Designing a minibinder against a Lactobacillus bacteriocin immunity protein

The target is a bacteriocin immunity protein from Lactobacillus: MFGKKNEKQIKFEIELKEVMANYEVKANPVLMHLLSEAKSKIDKNNSVQSVASNLAYKLKENFSEAELPKIVVEFQLKIEKYTAFGANGIVW

The starting binder is: SKKLIRRLKRVARLAIYLLKFINKKKAVEFKKIFSKIIDKAGKFSDKKLEEFTEIILDITFDIKKNN

The two are predicted to dock like this:
Amino acid sequence: MFGKKNEKQIKFEIELKEVMANYEVKANPVLMHLLSEAKSKIDKNNSVQSVASNLAYKLKENFSEAELPKIVVEFQLKIEKYTAFGANGIVW
Amino acid sequence: SKKLIRRLKRVARLAIYLLKFINKKKAVEFKKIFSKIIDKAGKFSDKKLEEFTEIILDITFDIKKNN
């Protein structure tokens, strides 16, 4: 059986694709590059927690909140739910 | 831990930024509340830091959905 993805990974991929399709996002090459890197890492089966954490760091390093489209800031908050230690902190 | 404090601060900052576009009055009110939590962050256990972070996320998305 291939293509086994947990629910968290599937949801992250759907939301990431939606963000990358946004016209304001597409107009920003640096932003698209960072999101594309995250998508590539997910496609290579890296963990959602690892990919989300790295993306959050890179977005902070490259942009202030005022420079980002609202859909991206919303996405940053959404991915914090995927990186939360509460539900999966035991797994580590 | 320092990692969880940084996450709490990041989540609070992003939440306030988004709330400003949804309801400016609530953004001001929650900024005051979140600032008090952040000022005391060093005294909280890791469990409480995670709880406060999740509460901020839930509040923000609840307000967005209901506005």

All structures and outcomes here are computed predictions, and none has been checked by experiment.

1. Does the binder mutation Y17R compromise binding relative to the starting design? No, it is predicted to be a large improvement. On binder helix 1, Y17 lies against target E65, A66 and V73 and hydrogen-bonds to the backbone of E65. Arginine keeps all this and also bonds to the backbone of target A66 and L68, probably because its branched tip can donate to several carbonyl oxygens. This design becomes the incumbent, the best so far and the base for further mutations.

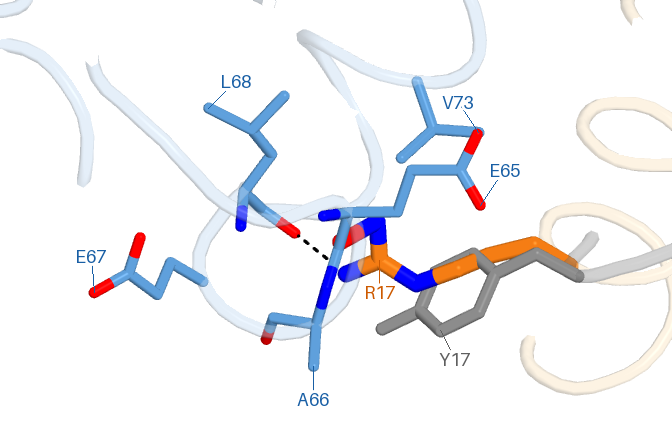
Y17R, with the old side chain in gray, the new one in orange, and target E65, A66, E67, L68 and V73 in blue. Here and below, any dashes link polar atoms that lie close in one sampled model; the text follows the consensus of the predictions, so the two can differ.

2. Can you tell me whether I22T improves or worsens binding? It worsens predicted binding, so the incumbent stays. Either residue at this helix 1 position only grazes target K70, and the contacts do not explain the loss.

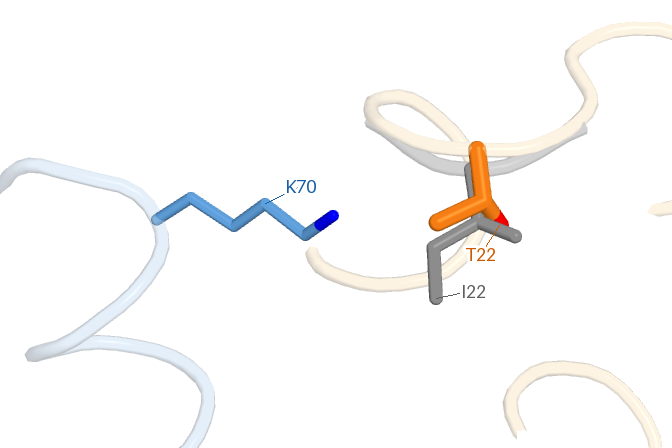
I22T beside target K70.

3. What's the likely effect of L18Y/K31E? A predicted gain in binding, and both mutations are carried forward. On helix 1, Y18 retains leucine's packing against target K70, E74 and L77 and adds a hydrogen bond to E74. Binder position 31, on helix 2, has no lasting contact before or after. Tyrosine is the likelier cause, though this trial cannot separate the two.

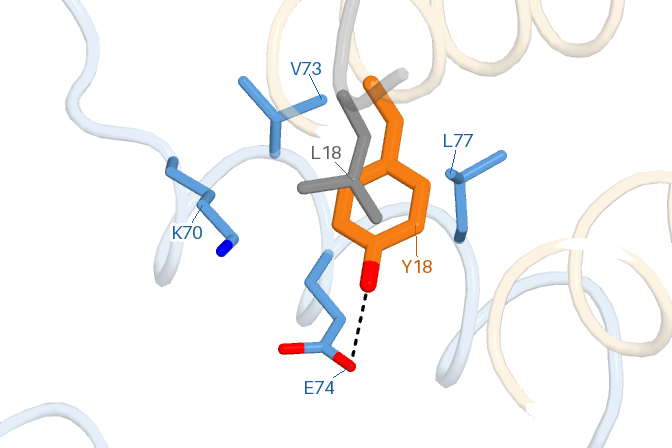
L18Y among target K70, V73, E74 and L77.

4. L14A/E54Q would impair recognition of the target: true? True, recognition is predicted to suffer, and neither mutation is kept. On helix 1, L14 touches target Q76 and L77, whereas alanine reaches only L77. On helix 3, Q54 picks up a contact with target W92, but binder R13 and D58 lose their salt bridges to target E65 and K81, respectively. Alanine may be too small here, although either mutation could be responsible.

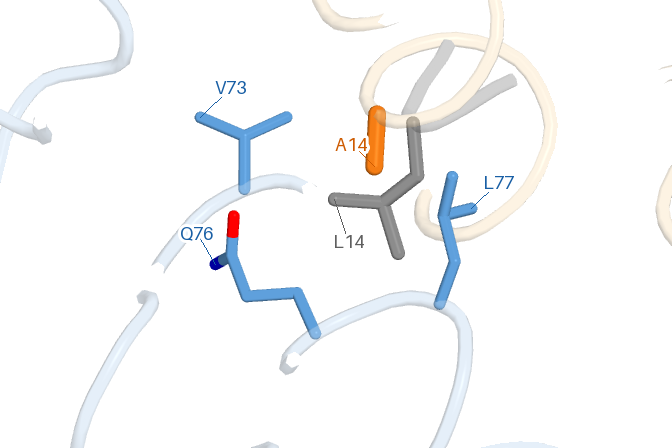
L14A with target V73, Q76 and L77.

5. Does Y18I compromise binding relative to the incumbent? Yes, the predicted loss is large, and Y18 stays. The mutant cannot be placed reliably on the target, so its contacts are unknown. Perhaps isoleucine, short and branched near the backbone, cannot cover target K70, E74 and L77 as the ring does.

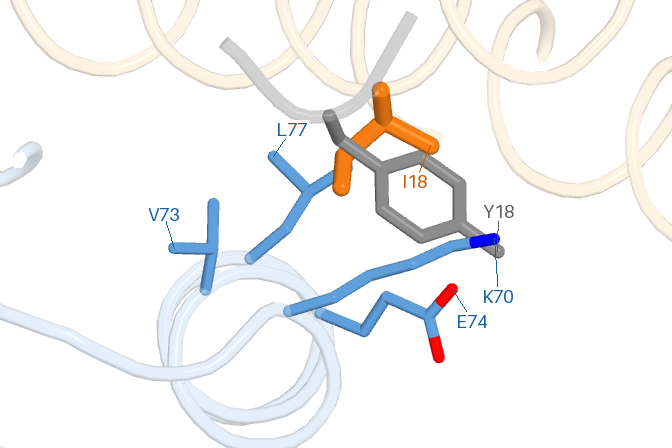
Y18I with target K70, V73, E74 and L77.

6. Would you say R10W improves or worsens binding? It improves predicted binding and joins the incumbent. On helix 1, R10 forms a salt bridge with target E80; tryptophan instead settles against target L59, K60, E65 and L68. Binder R13 also loses its bridge to target E65. Covering the leucines and the carbon stems of their charged neighbours with a broad ring appears to outweigh the lost charge pairs.

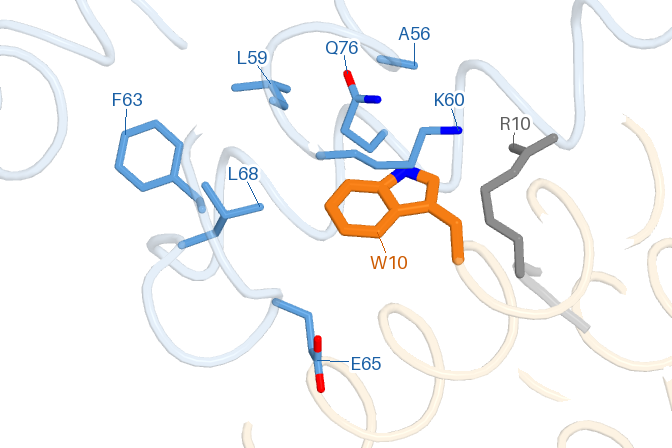
R10W with target A56, L59, K60, F63, E65, L68 and Q76.

7. What should we expect from W10I/Y18W? A large loss in predicted binding, so the incumbent stands. Of tryptophan's partners, I10 retains only target K60. W18 still hydrogen-bonds to target E74 and touches L77, but leaves K70 and V73. Packing thins at both positions, and the blame cannot be assigned to either alone.

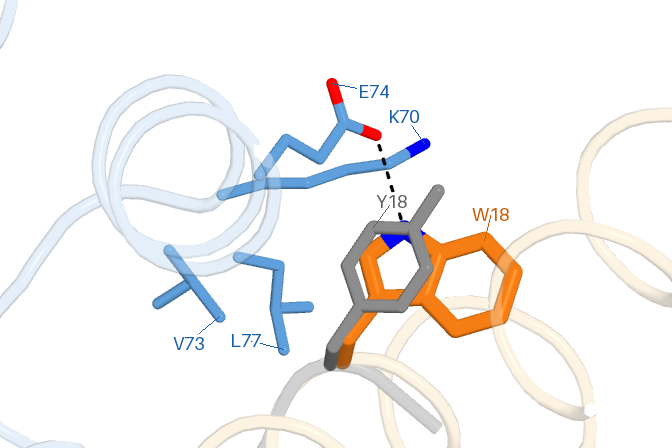
Y18W with target K70, V73, E74 and L77.

8. Is it true that F21Y would impair recognition? Yes, modelled recognition is weaker, and F21 is retained. Either ring on helix 1 rests against target K70. Nearby, binder R17 loses its packing on target E65 and its bond to the A66 backbone, and binder Y18 leaves target K70. The added hydroxyl may unsettle these neighbours, and new contacts from binder R6 to target K60 and E61 apparently do not compensate.

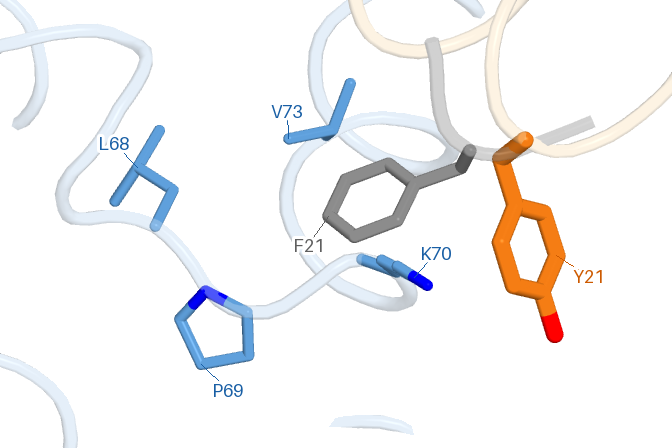
F21Y beside target L68, P69, K70 and V73.

9. Does R17Y/F21Y compromise binding? Yes, by a wide margin in the prediction, and both mutations are dropped. Y21 still meets target K70. Y17 packs against target E65, A66 and V73 but makes none of arginine's backbone hydrogen bonds. The loss exceeds that from F21Y alone, which suggests that removing the arginine carries its own cost.

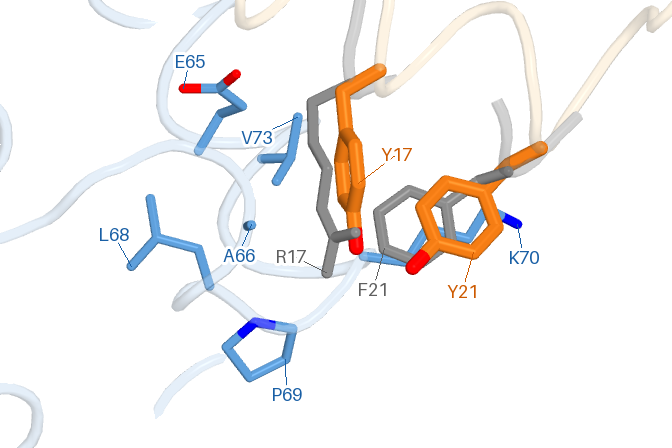
R17Y/F21Y with target E65, A66, L68, P69, K70 and V73.

10. Can you tell whether L14V improves or worsens binding? Neither; it is predicted to be neutral, and the incumbent keeps L14. Valine gives up target E65 but still touches V73, Q76 and L77, while binder W10 gains contact with target F63 and Q76. A somewhat smaller aliphatic side chain seems sufficient here.

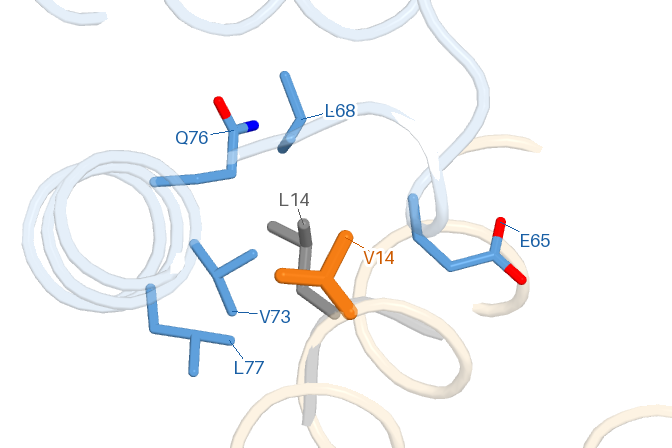
L14V among target E65, L68, V73, Q76 and L77.

11. What's the likely effect of L14Y/F61S? A predicted loss in binding, so neither is adopted. Y14 trades target V73 for L68. On helix 3, F61 covers target L77, K78 and K81, whereas serine merely brushes K81. Binder R7 and R17 also lose hydrogen bonds to the backbone of target E80 and E65, respectively. Extra bulk at 14, lost packing at 61, or both could be at fault.

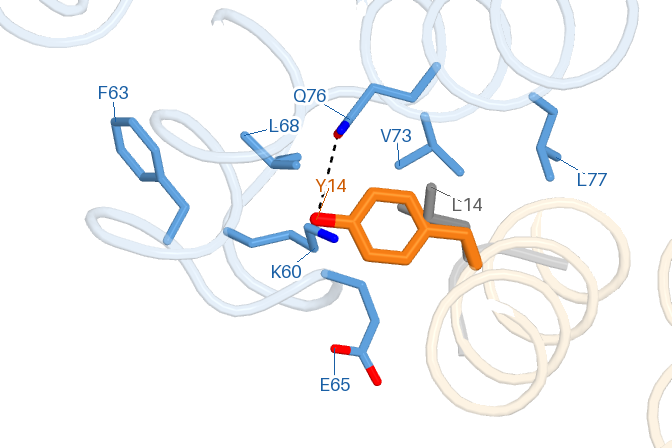
L14Y with target K60, F63, E65, L68, V73, Q76 and L77.

12. R7K/V11D would impair recognition: true? Not true; predicted recognition holds steady, and the incumbent is unchanged. On helix 1, K7 preserves arginine's salt bridge and backbone hydrogen bond to target E80 and also touches A84. D11 lies against target E80 as valine does, bringing like charges together. The neighbouring lysine may soften that repulsion.

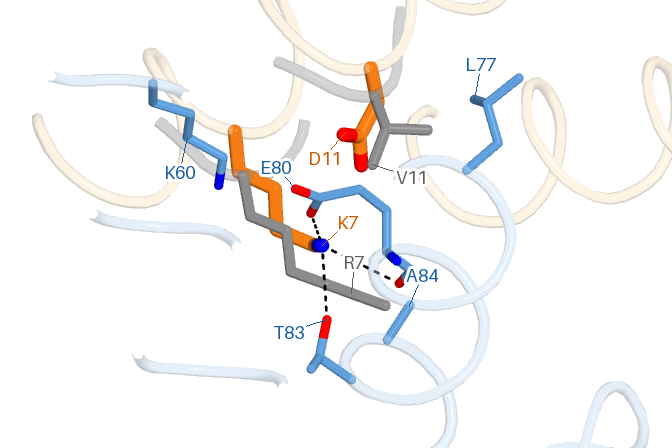
R7K/V11D with target K60, L77, E80, T83 and A84.

13. Does W10Y compromise binding relative to the incumbent? No, it is computed to roughly match it, and W10 stays. Tyrosine keeps target K60, leaves L59, E65 and L68, and instead touches E80 and hydrogen-bonds to Q76. Binder R13 regains its salt bridge to target E65, while binder R17 loses its bonds to the target backbone at E65 and A66. These exchanges seem to balance.

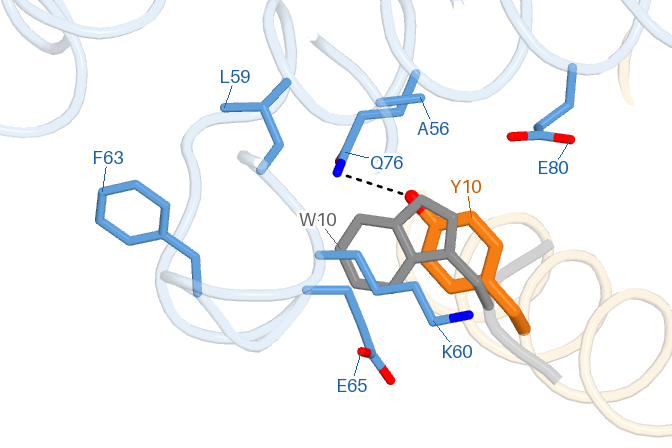
W10Y with target A56, L59, K60, F63, E65, Q76 and E80.

14. Will Y18Q/F61S improve or worsen binding? It greatly worsens predicted binding and is discarded. Q18 keeps only target L77, losing K70, V73 and E74 along with the hydrogen bond, and S61 hardly reaches target K81. Removing both rings plausibly uncovers much of this target helix, though their separate shares are unknown.

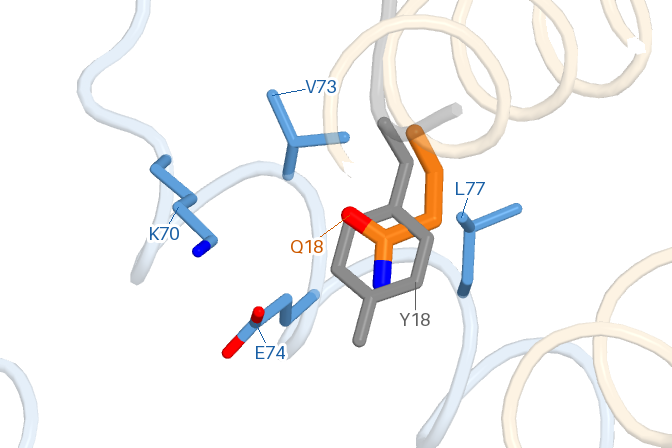
Y18Q with target K70, V73, E74 and L77.

15. What is I55M likely to do? No real change in binding is predicted, and I55 remains. Neither side chain at this helix 3 position stays in touch with the target, which probably accounts for the indifference.

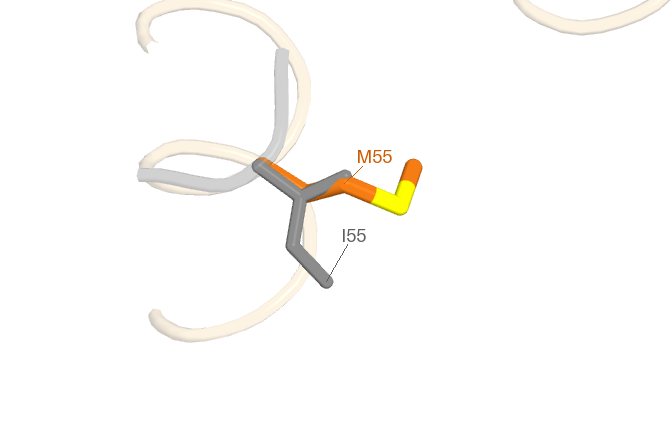
I55M, with no target residue near enough to be drawn.

16. Is it true that R6E would impair recognition? No, modelled recognition stays level, and the incumbent keeps R6. On helix 1, the arginine has no persistent target partner, and glutamate only skims target K60. The position seems too peripheral for a charge reversal to matter.

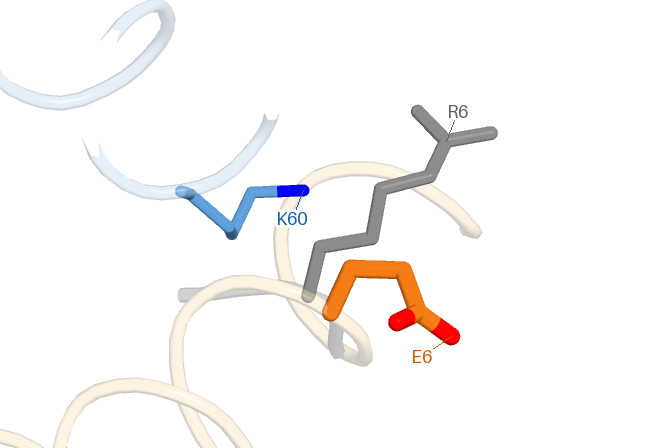
R6E near target K60.

17. Does Y18F compromise binding? No, predicted binding is about equal, and Y18 is kept. Phenylalanine covers the same target residues, K70, V73, E74 and L77, without the hydrogen bond to E74. Since only the hydroxyl is removed, we can infer that the ring's fit matters more than that bond.

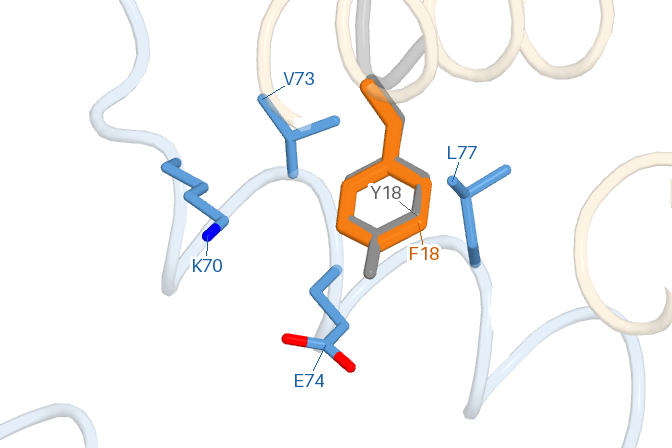
Y18F among target K70, V73, E74 and L77.

18. Can you tell me whether L14P improves or worsens binding? It makes predicted binding much worse, and the incumbent stands. Proline holds on to target L77 but loses E65, V73 and Q76, and binder W10 and R17 lose their packing and hydrogen bond, respectively, with target L68. Lacking a backbone amide hydrogen, proline probably also distorts helix 1 in the middle of the interface.

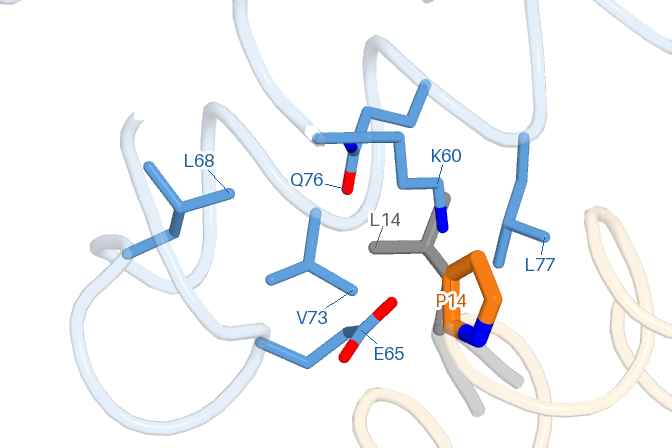
L14P with target K60, E65, L68, V73, Q76 and L77.

The best design overall comes from trial 6 and carries R10W/Y17R/L18Y/K31E. Its interface is modelled with confidence, and it is predicted to bind far better than the starting binder. Its sequence is: SKKLIRRLKWVARLAIRYLKFINKKKAVEFEKIFSKIIDKAGKFSDKKLEEFTEIILDITFDIKKNN

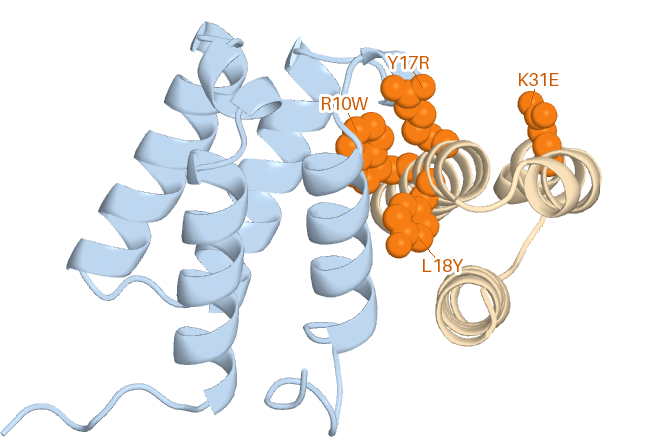
The final complex, with the target in pale blue, the binder in pale orange, and side chains that differ from the start as orange spheres.

So what does this target want from a binder? The predictions favor an interface carried mainly by binder helix 1. Position 10 suits an aromatic ring, tryptophan or tyrosine, near target K60. Position 14 suits leucine or valine against target V73, Q76 and L77. Position 17 favors arginine over tyrosine, within reach of the target backbone at E65, A66 and L68. Position 18 suits tyrosine or phenylalanine across target K70, V73, E74 and L77.

Around this core, the predictions favor keeping binder F21 and I22 near target K70 and, less certainly, F61 against target L77, K78 and K81. Binder R7 pairs with target E80, as lysine also can, while binder L57 and D58 add packing and a salt bridge at target K81, though neither is varied here.

The predictions argue against proline at binder position 14, isoleucine at 18, tyrosine at 21 and threonine at 22. Isoleucine at 10, alanine or tyrosine at 14, tryptophan or glutamine at 18, and serine at 61 are also suspect, but appear only alongside another mutation. Overall, they favor well-fitted rings and a backbone-reaching arginine, presented on an unbroken helix.